# Editing a minibinder against a bacterial nucleotidyltransferase

Target, a bacterial nucleotidyltransferase: MLYLTPLERALNRLKEGWTRYLAHPDDEQLRDGLIQRFEFTYELSHKTLKRFLEANSASPEEYDRMGFPDMIRSANEAGLLKSAWPQWSVFRKMRNLTSHTYNEATAKQVVATIPDFTAEAEFLLATLKERIA

Starting binder: QSEEEEEEAEREIEDFLNWWFPDGEEDDEDQDDWMARLFRVLYGERRWRLYFRLRREWRRRNQ

Backbone model:
């Protein structure tokens, strides 16, 4: 059973954080909160996508062992993703940066990625909603 | 009513936990903190307090 509520809420919070950040781009607390919302939305996108692919596969166990690039390729072939692996490798790299100690330069890199990622998460959520309607 | 709203929040928390841990996944303190922050962002401060109580009860049932 596909459960979209966490991803939908996370995406809304990410967009709210982006709007607040743009109004106060020098506010480090707003920026750090925005980055945390990116992290959350990324993880929920990944988990939701994996659950959908597993639920619609004859061999769900293979997705437990499938590497991230292969999962992205499968999702792209299924029409679930706006972008292919090269763009998603950037999203993963930026997500990994949020898991390490980072400085101002690293934070700016992550923030710069958020508009493209938001568009991708929006596409994924909308497409999944259509598939279960 | 406030009571009906609380019952709905409890159902949402249970649904979230069951979805996140479909097979009673490993008990990880780092994941607990991360999930609490996630839940707080998604559902707000009021439901976040209920989350702590229900998460502990849920874990006991699934240990």
């Amino acid at each position: 059973m596909l459960y979209l509520t966490p991803l939908e809420r996370a995406l809304n919070r990410l967009k709210e954080g982006w709007t607040r950040y743009l109004a106060h781009p020098d506010d480090e607390q707003l920026r750090d909160g925005l980055i945390q919302r990116f992290e959350f939305t990324y993880e929920l996108s990944h988990k939701t996508l994996k659950r959908f692919l597993e639920a619609n596969s004859a061999s769900p166990e293979e997705y437990d062992r499938m590497g991230f690039p292969d999962m992205i390729r499968s999702a792209n072939e299924a029409g679930l993703l706006k972008s292919a692996w090269p763009q998603w490798s950037v999203f993963r790299k930026m997500r990994n940066l949020t898991s390490h100690t980072y400085n101002e330069a690293t934070a700016k890199q992550v923030v710069a990625t958020i508009p493209d990622f938001t568009a991708e998460a929006e596409f994924l959520l909308a497409t999944l909603k259509e598939r279960i309607a | 009513q406030s009571e009906e709203e609380e019952e709905e929040a409890e159902r949402e928390i249970e649904d979230f936990l069951n979805w996140w841990f479909p097979d009673g996944e490993e008990d990880d303190e780092d994941q607990d903190d991360w999930m609490a922050r996630l839940f707080r962002v998604l559902y707000g401060e009021r439901r976040w307090r209920l989350y702590f109580r229900l998460r502990r009860e849920w874990r006991r049932r699934n240990q």

All structures were computed, and binding outcomes were judged from those models rather than measured.

## Mutant 1: Leu38→Val, Tyr43→Ile

The Leu38→Val, Tyr43→Ile mutant was compared with the starting design, and its predicted binding was judged far worse. In the binder's second helix, Leu38 had rested against target Phe40 and Leu44, and Tyr43 against target Arg9. The mutant could not be placed reliably on the target. Both new side chains were shorter and β-branched, which may have cost reach and helix stability, but their effects were not separated. The starting design remained the current lead.

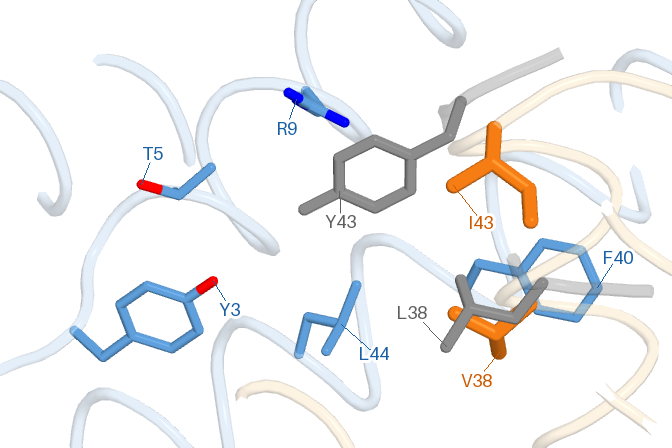
Leu38→Val and Tyr43→Ile near target Arg9, Phe40 and Leu44, with old side chains gray, new ones orange and target residues blue. The close-ups each come from a single predicted structure, whose polar contacts are dashed; the discussion ignores those that don't recur across predictions.

## Mutant 2: Tyr43→Phe

With Tyr43→Phe, the binder's modelled hold on the target was stronger. The ring stayed against target Arg9 and also reached Thr5, while binder Trp20 lost contact with target Leu44. Removing the hydroxyl plausibly let the ring settle without the cost of partly burying a polar group. This mutant became the current lead.

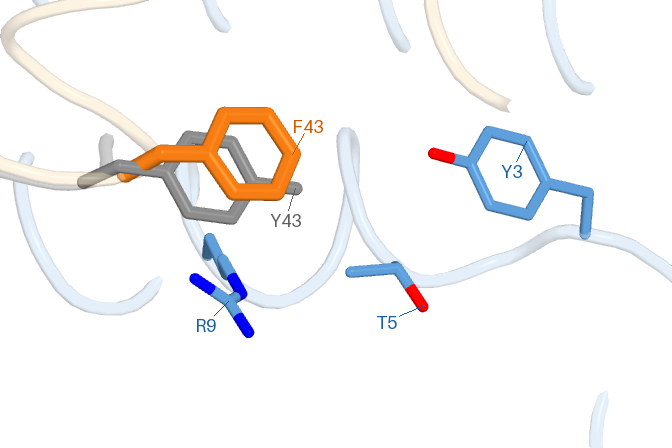
Tyr43→Phe beside target Tyr3, Thr5 and Arg9.

## Mutant 3: Glu12→Ile, Asp15→Arg

Glu12→Ile with Asp15→Arg, both in the binder's first helix, registered a rise in predicted affinity. Glu12 had formed a salt bridge with target Arg9, whereas Ile12 found no lasting partner. Position 15 lay against target Tyr3 before and after, and binder Trp20 regained target Leu44. Arginine may have suited the tyrosine ring better than aspartate did, but the contacts did not clearly explain the gain. Both edits were carried forward.

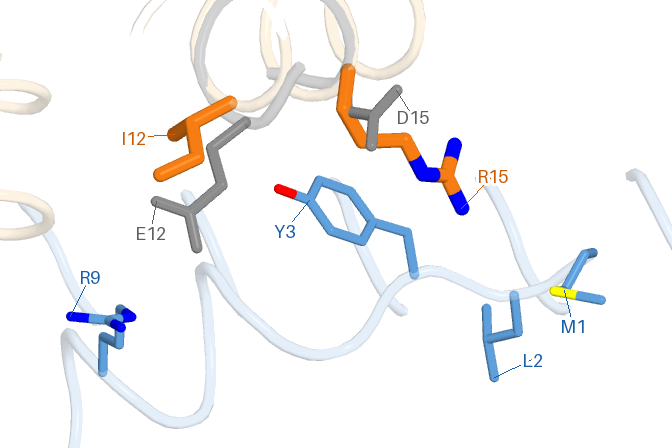
Glu12→Ile and Asp15→Arg with target Met1, Leu2, Tyr3 and Arg9.

## Mutant 4: Leu42→Tyr

Computed affinity after Leu42→Tyr stood far below that of the current lead. From the binder's second helix, Leu42 had nestled among target Pro6, Arg9, Ala10 and Leu44, with a backbone hydrogen bond to Arg9. No dependable complex emerged with tyrosine, whose longer, polar-tipped side chain probably did not fit between these helical target residues. Leu42 stayed.

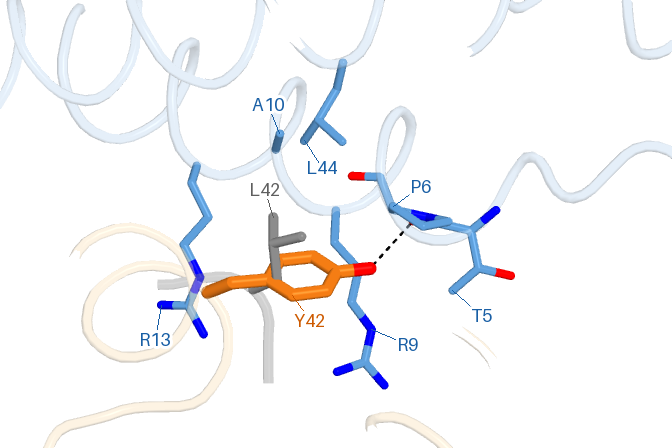
Leu42→Tyr among target Pro6, Arg9, Ala10 and Leu44.

## Mutant 5: Pro22→Ala, Arg37→Pro, Leu38→Tyr

Together, Pro22→Ala, Arg37→Pro and Leu38→Tyr were predicted to strongly disfavor complex formation. The binder's loop residue Pro22 had leaned on target Arg51, its Arg37 had grazed target Gln36 and Phe40, and its Leu38 had covered target Phe40 and Leu44. The mutant's placement was uncertain. Proline could have disrupted the second helix, or tyrosine could have crowded the hydrophobic patch. None of the edits was kept.

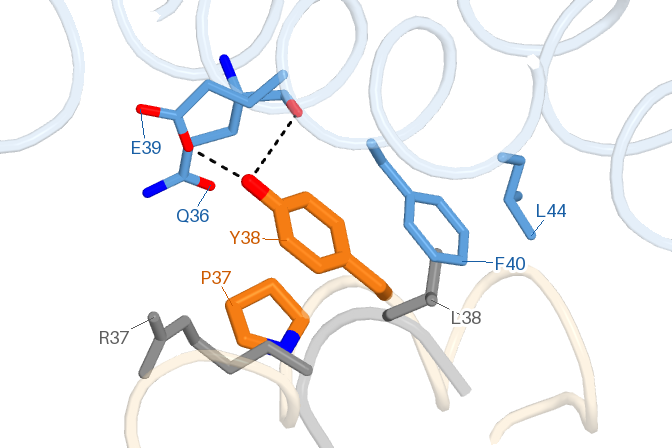
Leu38→Tyr and Arg37→Pro facing target Gln36, Glu39, Phe40 and Leu44.

## Mutant 6: Trp34→Tyr

Set against the current lead, Trp34→Tyr was judged about equivalent in predicted binding. Trp34, in the binder's second helix, had spanned target Glu39, Phe40 and Glu43 and hydrogen-bonded to Glu39; tyrosine retained only Phe40. Binder Trp20 lost target Leu44, and binder Glu25 lost both a salt bridge to target Arg51 and a repulsive approach to Asp64. The even result suggested that an aromatic ring against Phe40 supplied much of what this position offered. The edit was not adopted.

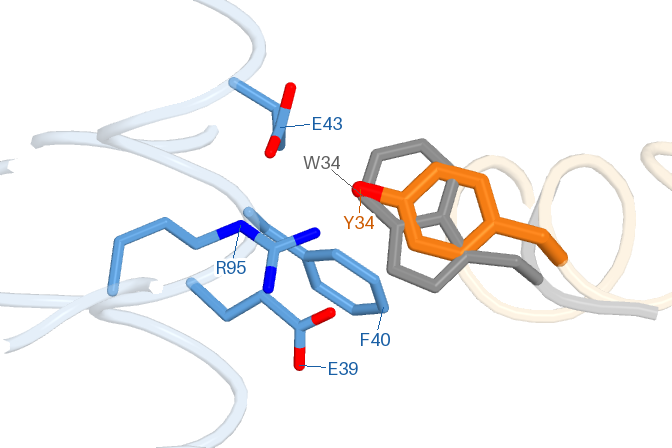
Trp34→Tyr with target Glu39, Phe40, Glu43 and Arg95.

## Mutant 7: Phe16→Ile

In the Phe16→Ile mutant, the binder's predicted grip was much weaker. Phe16, in the first helix, had sat against target Pro6, and with isoleucine no trustworthy bound arrangement was found. A branched aliphatic group may have been unable to fill the space of the flat ring, whether against the proline or within the binder. Phe16 was retained.

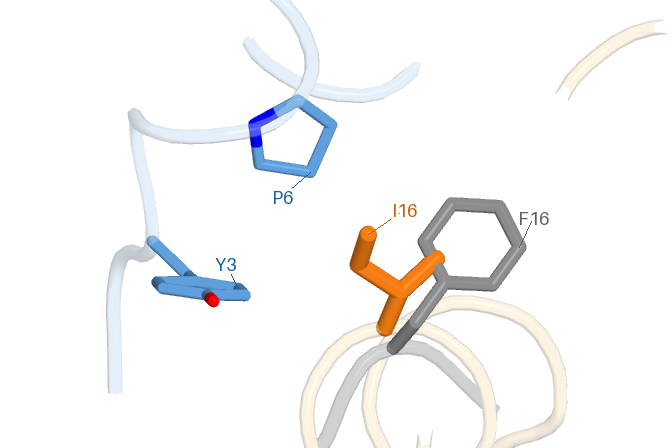
Phe16→Ile beside target Tyr3 and Pro6.

## Mutant 8: Arg15→Ile, Arg37→Pro, Leu38→Lys, Leu42→Met

The combination of Arg15→Ile, Arg37→Pro, Leu38→Lys and Leu42→Met was flagged for a large drop in predicted affinity. Binder Arg15 had contacted target Tyr3, binder Arg37 had been marginal, and the two leucines had covered a surface including target Pro6, Phe40 and Leu44. The model was too uncertain to assign new contacts. A charge facing that greasy surface and a proline within a helix were both plausible causes, and the set was discarded.

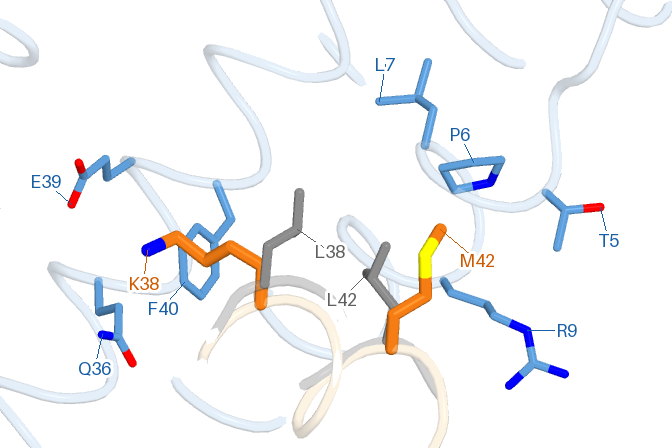
Leu42→Met and Leu38→Lys, overlaid on the earlier design's pose, near target Pro6, Arg9 and Phe40.

## Mutant 9: Phe16→Tyr

Expected affinity after Phe16→Tyr fell far below that of the current lead. The ring left target Pro6 and only brushed Tyr3. Binder Trp19 also stopped packing against target Arg51, although an unfavorable approach of binder Arg47 to target Arg9 disappeared. Taken with the isoleucine result, this suggested a snug, nonpolar site that accommodated a ring but not an added hydroxyl. The edit was dropped.

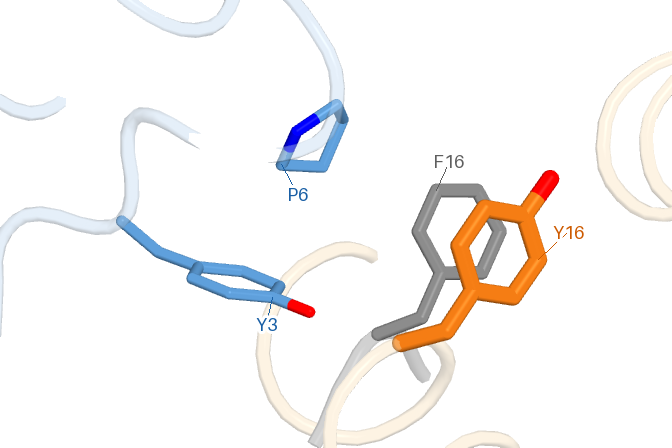
Phe16→Tyr with target Tyr3 and Pro6.

## Mutant 10: Arg15→Trp

Arg15→Trp was expected to make complex formation much less favorable. Tryptophan kept the contact with target Tyr3 and extended onto Pro6. Meanwhile, binder Phe16 lost target Pro6, binder Trp19 lost target Tyr3, and binder Glu25 lost its salt bridge to target Arg51. The bulky indole may have displaced its neighbors and shifted the first helix. Arg15 stayed.

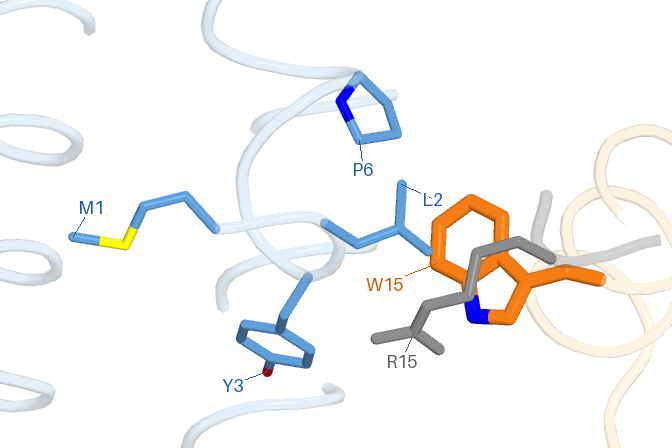
Arg15→Trp near target Met1, Leu2, Tyr3 and Pro6.

## Mutant 11: Leu38→Ile

Leu38→Ile was weighed against the current lead, and its modelled binding was judged far worse. Isoleucine still met target Phe40 and Leu44, but binder Leu42 lost target Leu44. The hydrogen bond from binder Trp34 to target Glu39 and the salt bridge from binder Glu25 to target Arg51 also disappeared. Because leucine and isoleucine are isomers, the result pointed to shape: branching beside the backbone probably altered how the second helix sat. Leu38 was retained.

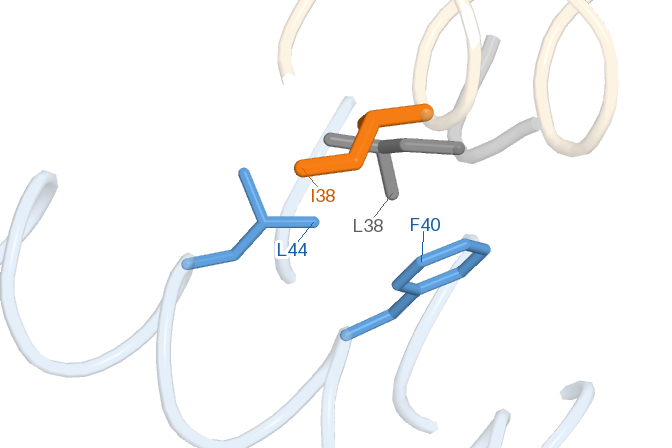
Leu38→Ile against target Phe40 and Leu44.

## Mutant 12: Arg37→Ala, Leu42→Ala

With Arg37→Ala and Leu42→Ala, the binder's computed hold was far weaker, and no convincing docked position emerged. Binder Arg37 had only skimmed target Gln36 and Phe40, whereas Leu42 had filled the space among target Pro6, Arg9, Ala10 and Leu44. A cavity left at position 42 seemed the likelier cause, though neither edit was tested alone. Both were rejected.

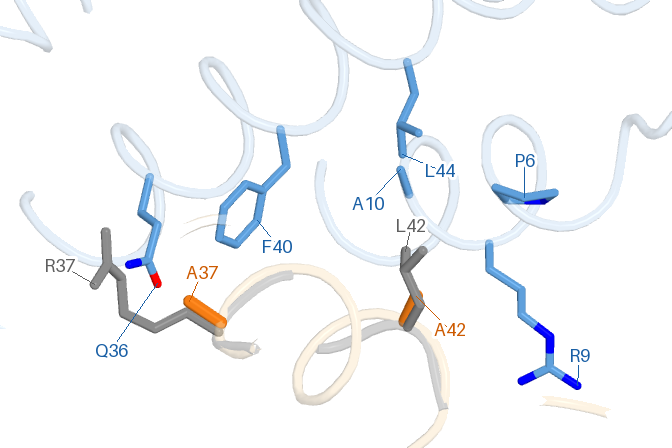
Leu42→Ala and Arg37→Ala, superimposed on the earlier design's pose, with target Pro6, Arg9, Ala10, Gln36 and Phe40.

## Mutant 13: Trp34→Tyr, Phe43→Asp

Trp34→Tyr with Phe43→Asp registered a steep fall in predicted affinity. Binder Trp34 had covered target Glu39, Phe40 and Glu43, and binder Phe43 had lain on target Thr5 and Arg9; the mutant could not be positioned with confidence. Since Trp34→Tyr alone had been roughly neutral, suspicion fell on the aspartate. Target Arg9 apparently served better as a surface for a ring than as a partner for a short acid. The current lead was unchanged.

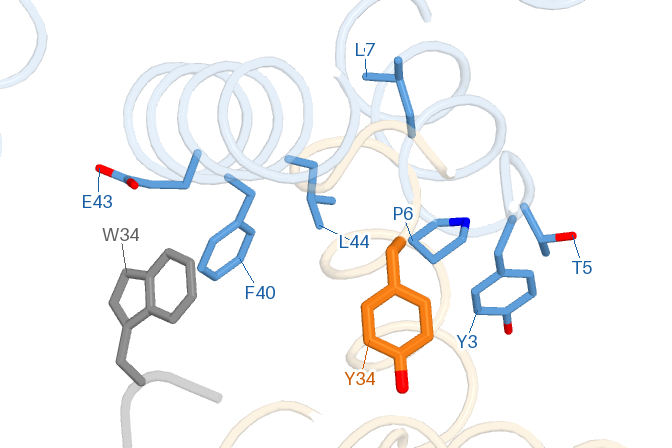
Trp34→Tyr, laid onto the earlier design's pose, with target Phe40, Glu43 and Leu44.

## Mutant 14: Trp19→Leu, Trp34→Phe, Val41→Phe

Modelled affinity after Trp19→Leu, Trp34→Phe and Val41→Phe stood above that of the current lead. In the binder's second helix, Phe41 kept valine's contacts with target Arg13 and Phe40, including the backbone hydrogen bond to Arg13, and added target Arg37. Phe34 preserved the packing on target Glu39, Phe40 and Glu43 without the hydrogen bond.

In the first helix, Trp19 had spread over target Tyr3, Pro6, Leu44, Lys47, Thr48 and Arg51, but Leu19 kept only Pro6 and a backbone hydrogen bond to Arg51. Binder Phe16 lost target Pro6, and binder Trp20 and Glu25 lost their polar links to target Arg51. Better aromatic packing around target Phe40 may have outweighed these losses, though no single edit could be credited. All three entered the current lead.

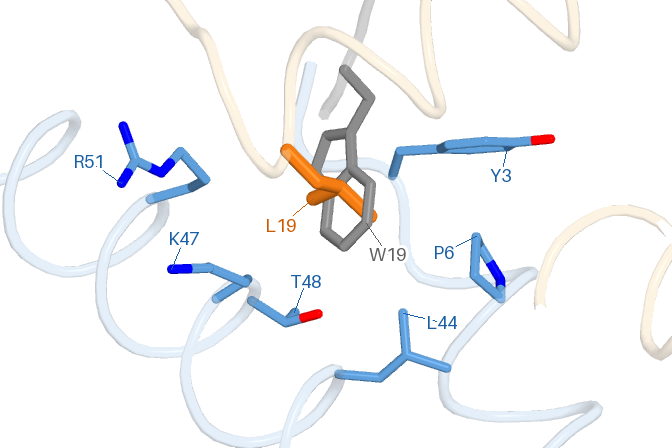
Trp19→Leu among target Tyr3, Pro6, Leu44, Lys47, Thr48 and Arg51.

## Mutant 15: Arg15→Pro, Leu38→Gly

Arg15→Pro with Leu38→Gly was predicted to weigh heavily against complex formation. Pro15 still met target Tyr3, but Gly38 lost target Leu44 and scarcely reached Phe40. New contacts from binder Phe16 to target Pro6, and from binder Leu19 to target Lys47 and Arg51, did not compensate. Glycine probably left a gap over the hydrophobic patch, and either replacement could have weakened its helix. Neither was kept.

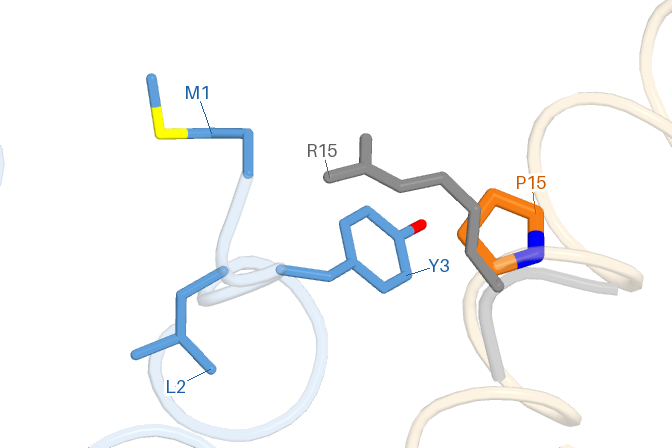
Arg15→Pro beside target Met1, Leu2 and Tyr3.

## Mutant 16: Glu3→Pro, Glu10→Arg, Pro22→Gly, Glu25→Lys

The mutant carrying Glu3→Pro, Glu10→Arg, Pro22→Gly and Glu25→Lys was compared with the current lead, and its predicted binding was judged better. Binder positions 3 and 10, in the first helix, made no consistent target contact before or after. In the loop, Gly22 largely gave up proline's contact with target Arg51. Lys25, replacing an unengaged glutamate, formed salt bridges with target Glu54 and Asp64 despite lying near the positive Arg51.

Binder Phe16, Leu19 and Trp20 also gained packing on target Pro6, Arg51 and Glu43, respectively. A more flexible loop presenting a lysine to the acidic pair was a plausible explanation, but the edits were not separated. All four were carried forward.

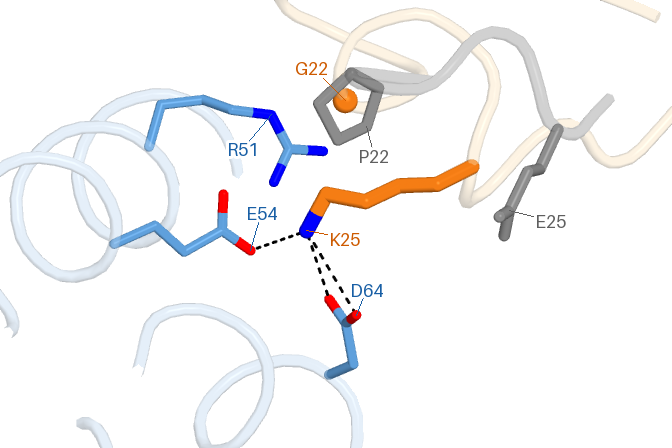
Glu25→Lys and Pro22→Gly with target Arg51, Glu54 and Asp64.

## Mutant 17: Glu26→Ser, Phe43→Tyr

In the Glu26→Ser, Phe43→Tyr mutant, the binder's expected hold was weaker. Glu26, in the loop, had formed salt bridges with target Lys47, Lys50 and Arg51 while lying close to the acidic Glu54 and Asp64; serine had no stable partner. Tyr43 stayed on target Arg9 and added a hydrogen bond to Tyr3.

Elsewhere, binder Phe16 lost target Pro6, binder Trp20 its backbone hydrogen bond to target Lys47, and binder Lys25 its salt bridge to target Asp64. Both edits may have contributed, since one removed charge pairing and the other reversed an earlier gain. Neither was adopted.

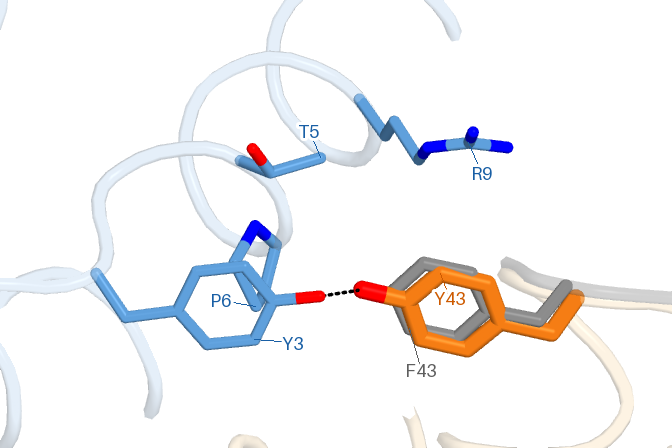
Phe43→Tyr near target Tyr3, Thr5, Pro6 and Arg9.

## Mutant 18: Ile12→Ser, Trp20→Gln, Gly22→Gln, Leu38→Val

Predicted affinity after Ile12→Ser, Trp20→Gln, Gly22→Gln and Leu38→Val lay below that of the current lead. In the first helix, Gln20 kept a backbone hydrogen bond to target Lys47 but lost the one to Arg51, along with tryptophan's packing on Glu43, Leu44 and Lys47. Binder Ser12 hydrogen-bonded to target Tyr3, which isoleucine had only grazed. Binder Gln22 lay against target Lys47 and Arg51 and bonded to the Lys47 backbone, while Val38 still met target Phe40 and Leu44.

Binder Leu19 traded target Arg51 for Lys47, and binder Lys25 lost target Asp64, whereas binder Asp23 and Met35 gained target Lys50 and Lys47, respectively. The added contacts apparently could not offset the missing indole, the β-branch at position 38, or both. The edits were set aside.

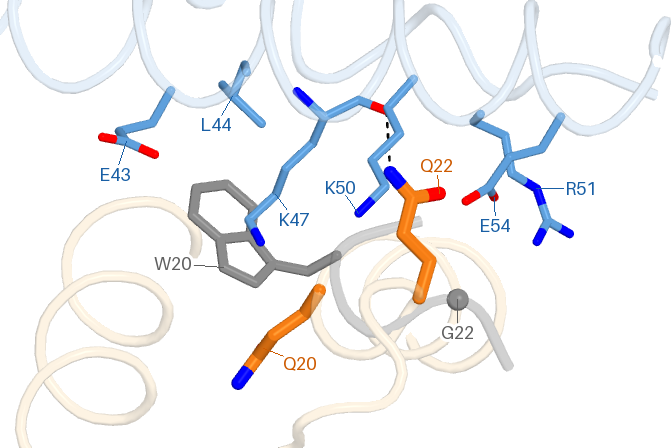
Trp20→Gln and Gly22→Gln with target Glu43, Leu44, Lys47 and Arg51.

## The resulting design

Mutant 16 was the best design overall, with predicted binding far better than that of the start and a confidently modelled interface. It carried Glu3→Pro, Glu10→Arg, Glu12→Ile, Asp15→Arg, Trp19→Leu, Pro22→Gly, Glu25→Lys, Trp34→Phe, Val41→Phe and Tyr43→Phe.

Final binder: QSPEEEEEARRIIERFLNLWFGDGKEDDEDQDDFMARLFRFLFGERRWRLYFRLRREWRRRNQ

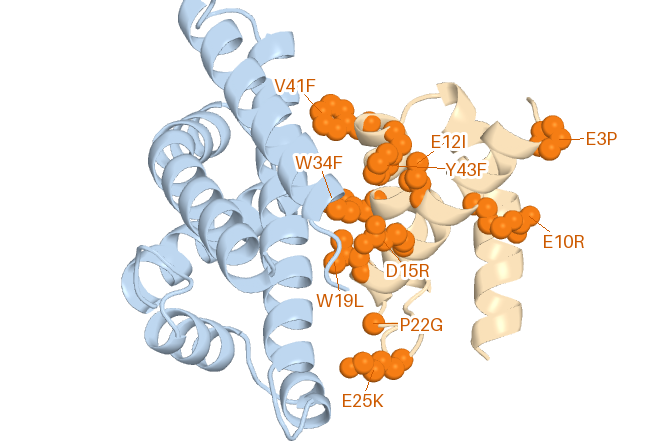
The whole final complex, with the target pale blue, the binder pale orange and side chains that differ from the start as orange spheres.

## What the predictions favored

The predictions favored a closely fitted hydrophobic face on the binder's second helix, with Leu38 on target Phe40 and Leu44, and Leu42 among target Pro6, Arg9 and Ala10. Every mutant that replaced either leucine fared worse. Aromatic rings suited the surrounding binder positions: 34 and 41 beside target Phe40, and 43 against target Arg9, where phenylalanine outperformed tyrosine.

On the first helix, the models preferred Phe16 near target Pro6 and Arg15 beside target Tyr3. With less direct evidence, they favored Trp20 across target Glu43, Leu44 and Lys47, while leucine sufficed at binder position 19. In the loop, grouped edits pointed to complementary charges, with Lys25 facing target Glu54 and Asp64, and Glu26 facing target Lys47, Lys50 and Arg51.

The clearest binder choices to avoid were isoleucine at 38, tyrosine at 42, isoleucine or tyrosine at 16, and tryptophan at 15, each of which sharply lowered predicted binding on its own. Proline at 15 or 37 and aspartate at 43 appeared only in combinations, all predicted to bind far worse.